The target is the heme-degrading monooxygenase HmoA from Variovorax: MIKHIVMWKLRGETPEQRRQNAGQLAESFHSLRGRIPGLLHLEIGIDTSGVDYACDVVLYSEFASQADLEAYASHPEHLRVKREVGNLRIARHQVDYFTTRLAA

The starting binder is a nanobody, numbered sequentially along its chain: QVQLVESGGGLVQPGGSLRLSCAASGFPLNFEKASASGWFRQAPGQGLEAVAAIISTDGRIYYADSVKGRFTISRDNSKNTLYLQMNSLRAEDTAVYYCAAFRGYHSYDDDGDDYWGQGTLVTVSS

Predicted structure:
């Protein structure tokens, strides 16, 4: 199982504008539920900390395999979402990793 | 430098057929080497809808449920052209149709390698 975690800073001059943009982004990504083969979990989190170095929003997702994650990147529903969210995203940070067992 | 140009839209009666074409030009865009390419549409006052796509990374062809059995996507590599054959057209197929190509970034939030045409209007009306 692959965890795919992406954080964005969003366009917006005020915190309210950025929160509104986060809501639009969340709606678009939530529309992927049930439409992407191998997508096991999808969550959008909106930052509550407000610190200067925080991103505005996080996508937390889980895929059954690396191949499923790669197929998602080119899936037409994902391409639709990329078009919908467009330039709302102005900075990106990402971690992908395999699920580890409890004792490392 | 890279251009996708749609053609073949127009006015057609319900039950009729149209064939949309999308010509790609500009190095390095090539539908044969794209990781995905396809057709999207937007009806007046509606959101964007994915209609049909060729997904080279897993070899599948995608169709929206609303068009399965009526629409066929195809590609002519010698002409670097993507097609959408639309049969048994209905009023609800009225929309601006866009072609798009994606060059295989693994990141879904990077727009750098996504190319979109300007669209062609299809009107299905008696």
């Amino acid at each position: 199982m692959i965890k795919h975690i992406v954080m964005w800073k969003l366009r917006g001059e005020t915190p309210e504008q950025r929160r509104q943009n986060a809501g639009q982004l969340a709606e678009s990504f939530h529309s992927l539920r049930g439409r992407i083969p191998g997508l096991l979990h999808l969550e959008i989190g909106i930052d509550t900390s407000g610190v200067d170095y925080a991103c505005d929003v996080v996508l937390y997702s889980e895929f059954a395999s690396q191949a499923d994650l790669e197929a998602y990147a080119s899936h037409p529903e994902h391409l639709r979402v990329k078009r919908e969210v467009g330039n709302l995203r102005i900075a990106r940070h990402q971690v992908d990793y395999f699920t580890t067992r409890l004792a490392a | 430098q890279v251009q996708l140009v749609e053609s073949g839209g127009g006015l057609v009666q319900p039950g009729g057929s149209l064939r949309l074409s999308c010509a790609a030009s500009g190095f390095p865009l090539n539908f044969e080497k794209a990781s995905a390419s396809g057709w999207f549409r937007q009806a007046p006052g509606q959101g964007l809808e994915a209609v049909a796509a060729i997904i080279s990374t897993d070899g599948r062809i995608y169709y929206a449920d609303s068009v399965k059995g009526r629409f066929t996507i195809s590609r002519d590599n010698s002409k670097n052209t993507l097609y959408l054959q639309m049969n048994s057209l209905r009023a609800e197929d009225t929309a601006v149709y866009y072609c798009a190509a994606f060059r295989g970034y693994h990141s879904y939030d990077d727009d750098g390698d996504d190319y979109w045409g300007q669209g062609t209007l299809v009107t299905v009306s008696s």

The site centers on a helical stretch of the target, from Ser74 to Arg83. Binder Ala50, Ala53, Ile55 and Tyr62 surround target Pro76, while aspartates in the binder's CDR3 loop pair with target Lys82 and Arg89. All structures here are computed models, and all outcomes are predictions rather than measurements.

What happens with T57V/Y108Q, in CDR2 and CDR3? The pair is predicted to be harmless but no help. Binder Thr57 grazes target Ser74 and binder Tyr108 rests against target His4, whereas neither replacement keeps a steady contact. Those interactions appear dispensable here, and the starting design stays.

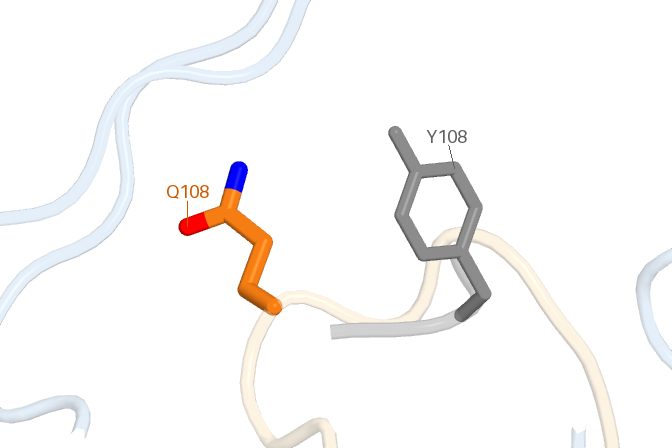
Y108Q is shown with the old side chain gray and the new one orange; target residues, blue in close-ups, are too distant to be drawn. Dashes in these pictures mark polar contacts in a single prediction; the text follows the consensus of the predictions, so the two can differ.

How does R60Y in CDR2 fare? It is predicted to weaken binding. Neither arginine nor tyrosine steadily touches the target, and binder Ile55 even gains contact with target Ser74, so the contacts do not explain the loss.

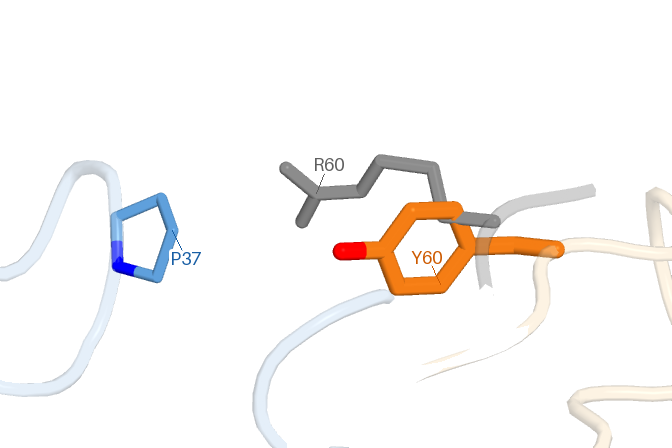
R60Y is shown with target Pro37.

What about I55R/Y108F, in CDR2 and CDR3? This variant is expected to reduce affinity. Binder Ile55 lies against target Pro76, but arginine only skims target Ala71 and Ser74. The phenylalanine keeps target His4 and adds Ala73, while binder Asp111 loses its salt bridge to target Arg89. Uncovering the nonpolar proline is a plausible cost, though neither edit is tested alone.

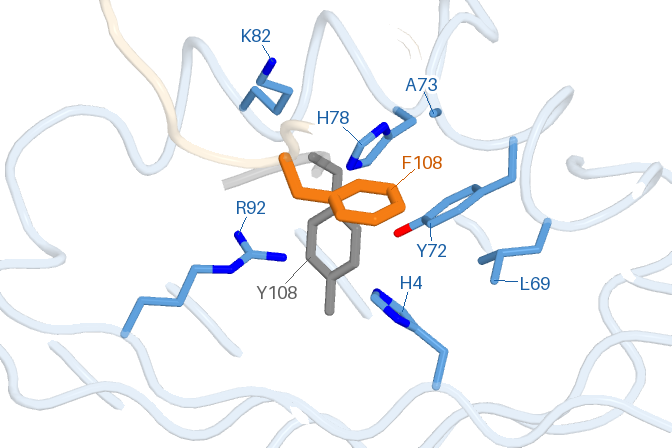
Y108F is shown among target residues including His4, Tyr72 and Ala73.

What does D109W do in CDR3? Predicted binding is essentially unchanged, and the edit is not kept. The aspartate brushes target Val6, Lys82 and Arg92, while tryptophan settles against target His78 and Lys82. Binder Tyr108 loses target His4, which may offset the gain.

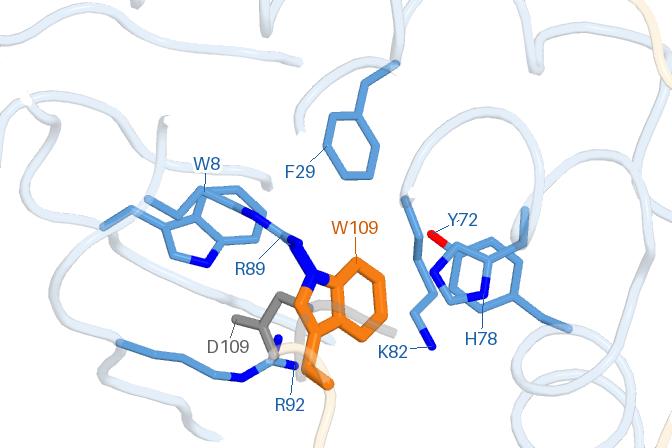
D109W is shown among target residues including His78, Lys82 and Arg92.

Where does Y62N/D111H, in CDR2 and CDR3, lead? It is predicted to diminish binding sharply. Beforehand, binder Tyr62 covers target Pro76 and hydrogen-bonds to target Glu77, and binder Asp111 pairs with target Arg89. The variant cannot be placed reliably on the target. Losing the ring, the negative charge or both could be responsible.

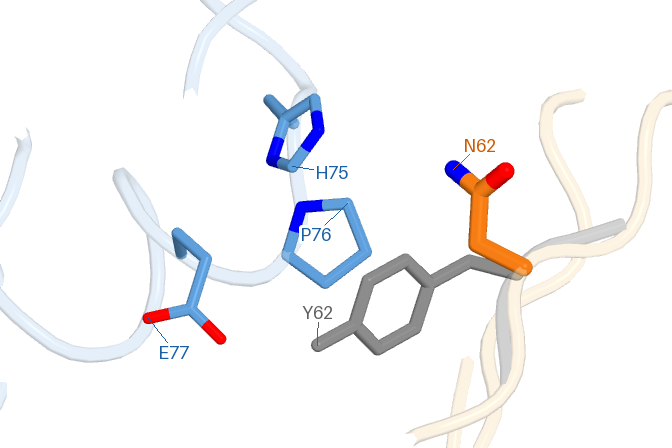
Y62N is overlaid on the earlier pose beside target His75, Pro76 and Glu77.

How about F102L/S107G, both in CDR3? Together they are predicted to strengthen binding, giving the best design so far. Binder Phe102 contacts target Ser74 and Leu79, and leucine retains only Ser74. Binder position 107 shifts its faint contact from target Gln94 to Glu70 and Ala73, and binder Phe40 gains target Pro76. Smaller side chains may let the loop settle differently, but neither edit can claim the credit alone.

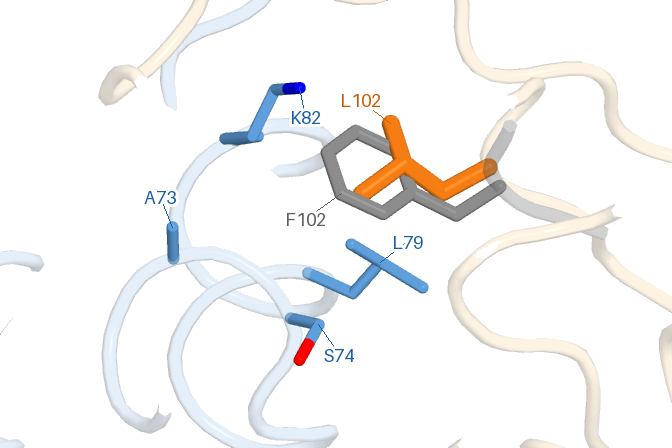
F102L is shown with target Ala73, Ser74, Leu79 and Lys82.

On this new background, what does D109S do? It is predicted to be harmless, without a gain, so aspartate stays. Binder Asp109 now hydrogen-bonds to target His78 and forms a salt bridge with target Arg92. Serine instead makes a backbone hydrogen bond to target Lys82. Its neighbors may compensate, since binder Tyr108 and Asp110 gain hydrogen bonds to target Arg92 and Trp8, respectively.

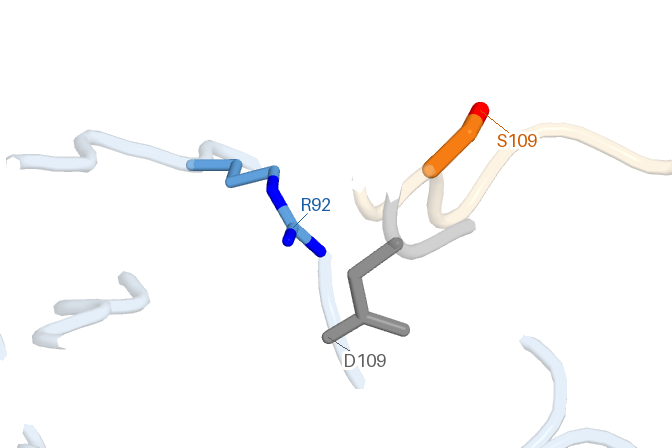
D109S is shown with target Arg92.

What follows from A53L in CDR2? The edit is predicted to be very harmful. Binder Ala53 sets its methyl group against target Pro76, and with leucine no dependable complex emerges. The space may be too tight for a larger side chain.

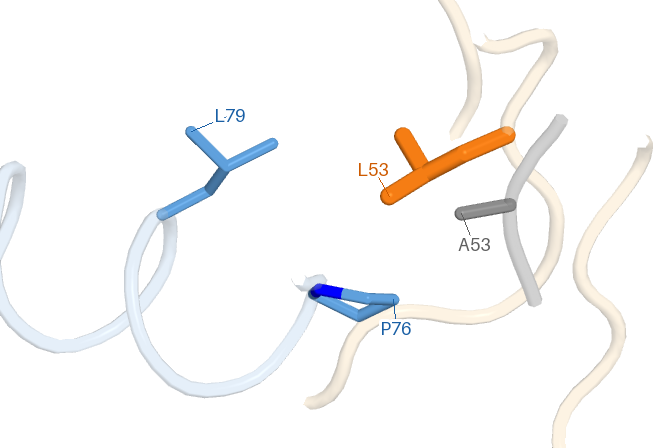
A53L is shown with target Pro76 and Leu79.

And A53D, at the same position? It too is predicted to weaken binding greatly, leaving the binder's placement uncertain. Aspartate would bring both charge and extra bulk to target Pro76. Since nonpolar and charged replacements both fare badly, alanine's small size probably matters.

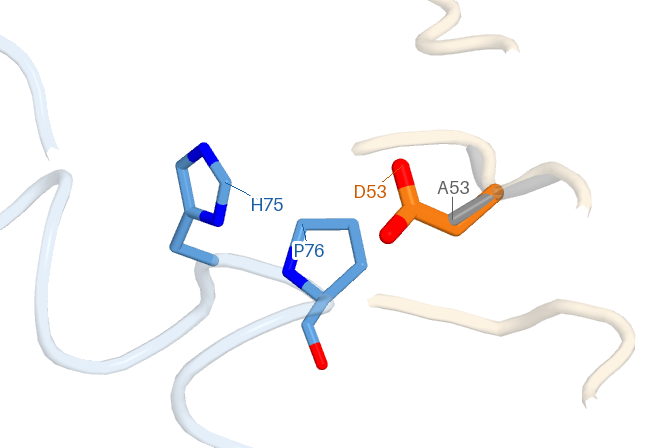
A53D is overlaid on the earlier pose beside target His75 and Pro76.

What comes of Y62N/Y105L, in CDR2 and CDR3? The pair is expected to reduce affinity severely, and it yields no trustworthy pose. Binder Tyr105 has no steady contact to lose, whereas binder Tyr62 engages target His75, Pro76 and Glu77. Suspicion falls on Y62N, shared with an earlier poor variant, although neither variant isolates it.

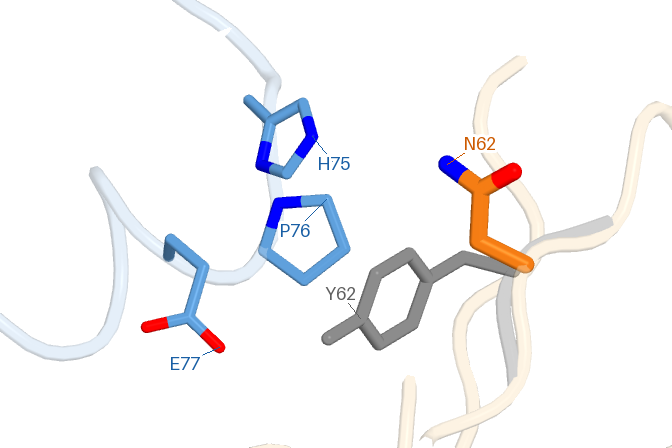
Y62N is superimposed on the earlier pose with target His75, Pro76 and Glu77.

How does S35K in CDR1 turn out? It is predicted to boost binding and joins the best design so far. Lysine, like serine, only grazes target Ser74. Elsewhere, binder Tyr105 gains contact with target Ala73, and binder Gly107 and Tyr108 gain hydrogen bonds to target Gln94 and Gln66, respectively. The benefit may therefore be indirect, through the seating of CDR3.

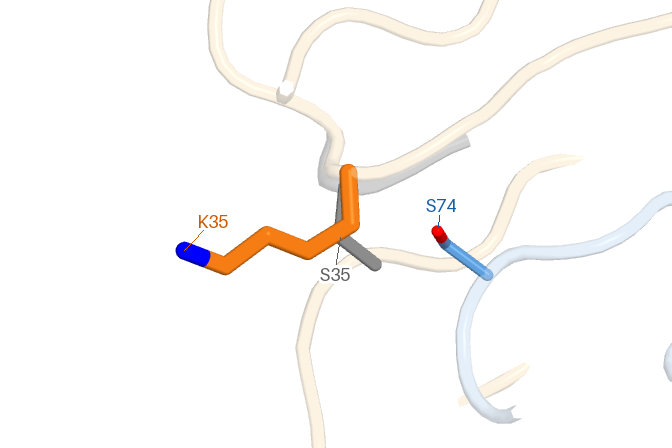
S35K is shown with target Ser74.

What about A36H, next door? This edit is predicted to be strongly harmful. Binder Ala36 sits against target Ser74, while histidine hydrogen-bonds to that residue's backbone and reaches target Pro76 and Leu79. However, binder Gly107 loses its bond to target Gln94, and binder Asp109 loses target Tyr72. The larger ring may gain local contacts at the expense of CDR3.

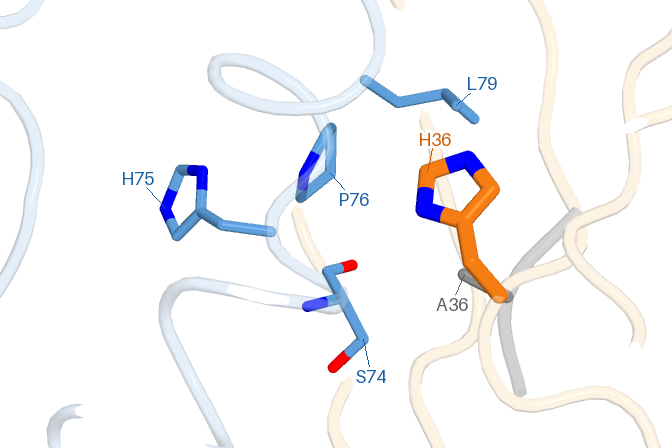
A36H is shown with target Ser74, His75, Pro76 and Leu79.

What is the effect of G107S/D114A in CDR3? It is predicted to diminish binding greatly. Binder Gly107 makes backbone hydrogen bonds to target Arg92 and Gln94, while binder Asp114 touches target Leu79 and pairs with target Lys82. Neither replacement holds a steady contact, and binder Asp109 loses hydrogen bonds too. Glycine's flexibility, aspartate's charge or both may matter.

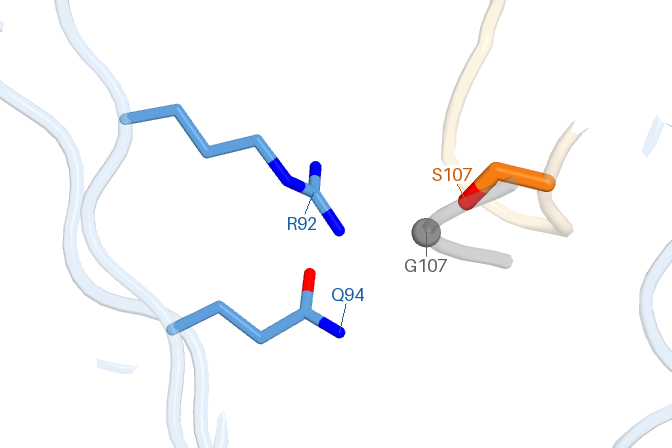
G107S is shown with target Arg92 and Gln94.

How does D111Y in CDR3 compare? It is expected to reduce affinity. The salt bridge to target Arg89 gives way to a glancing contact with target Ile90, and binder Gly107 and Tyr108 also lose contacts. A neutral ring seems a poor substitute for a carboxylate facing arginine.

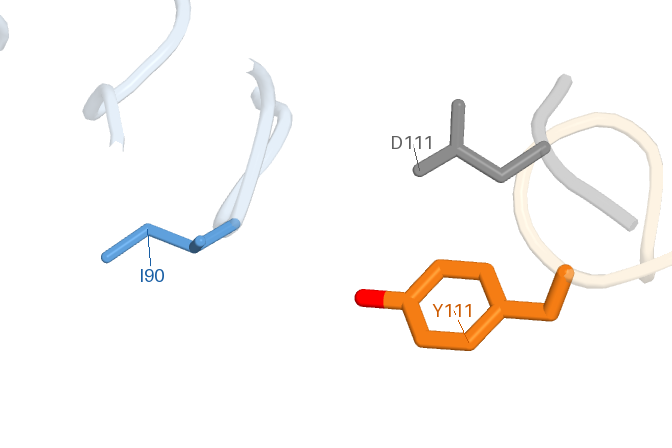
D111Y is shown with target Ile90.

What does Y105R do in the same loop? It is predicted to be helpful and is carried forward. The tyrosine leans on target Ala73, whereas arginine has no steady partner. Binder Asp109 gains contact with target His78 and salt bridges to target Lys82 and Arg92, although binder Tyr62, Gly107 and Tyr108 give up some contacts. The loop may be rearranging in favor of charge pairing.

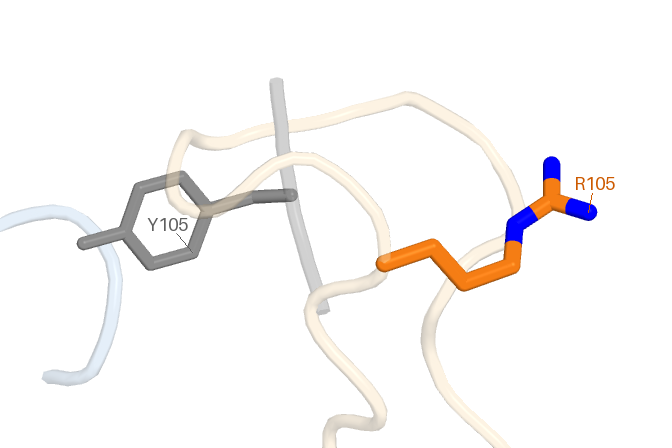
Y105R is shown with no target residue near enough to draw.

What happens with Y62L in CDR2? It is predicted to weaken binding substantially. Leucine still touches target Pro76 but cannot make tyrosine's hydrogen bond to target Glu77. Target Lys82 also switches its salt bridge from binder Asp109 to Asp114. This single edit suggests that nonpolar contact alone is insufficient, and that tyrosine's hydroxyl, ring shape or both matter.

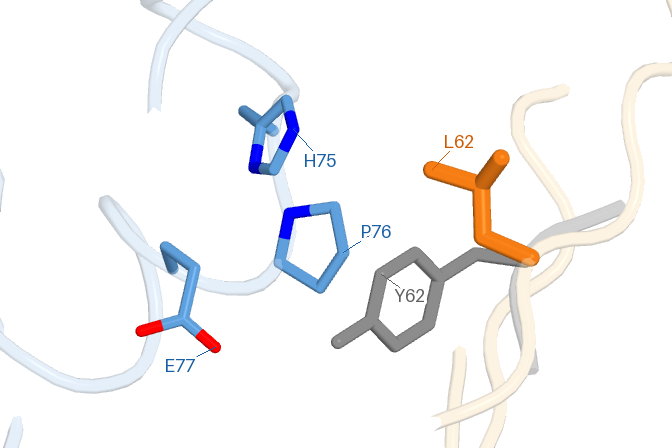
Y62L is shown with target His75, Pro76 and Glu77.

The best design overall carries S35K/F102L/Y105R/S107G and is predicted to bind far more strongly than the start, with a confidently modelled interface: QVQLVESGGGLVQPGGSLRLSCAASGFPLNFEKAKASGWFRQAPGQGLEAVAAIISTDGRIYYADSVKGRFTISRDNSKNTLYLQMNSLRAEDTAVYYCAALRGRHGYDDDGDDYWGQGTLVTVSS

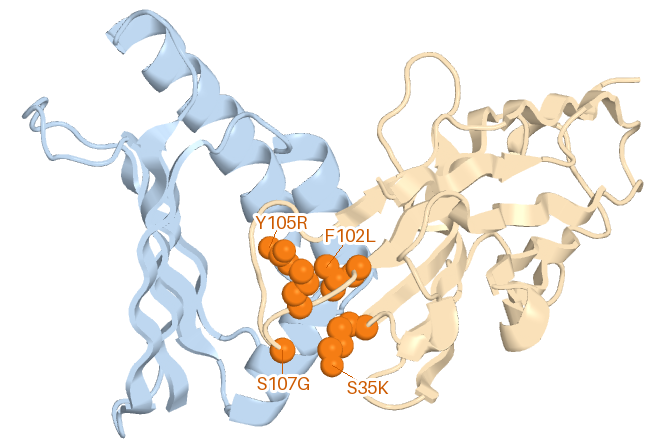
The final complex shows the target in pale blue and the binder in pale orange, with S35K/F102L/Y105R/S107G as orange spheres.

The predictions favor a close fit around target Ser74 and Pro76, with small alanines at binder positions 36 and 53, nonpolar Ile55, and Tyr62 reaching target Glu77. The binder's framework residues Phe40, Leu48 and Trp116 cover target Leu79, Arg80 and Arg83, though no edit tests them.

In CDR3, the predictions favor acidic side chains facing target Lys82, Arg89 and Arg92, especially binder Asp111 and possibly Asp114, while position 109 is more forgiving. They also favor binder Leu102 together with Gly107, plus Lys35 and Arg105, which seem to act indirectly. The binder edits to avoid are added bulk at 36 or 53, tyrosine at 60, and the loss of Tyr62 or the charge at 111, even when the replacement makes contacts of its own.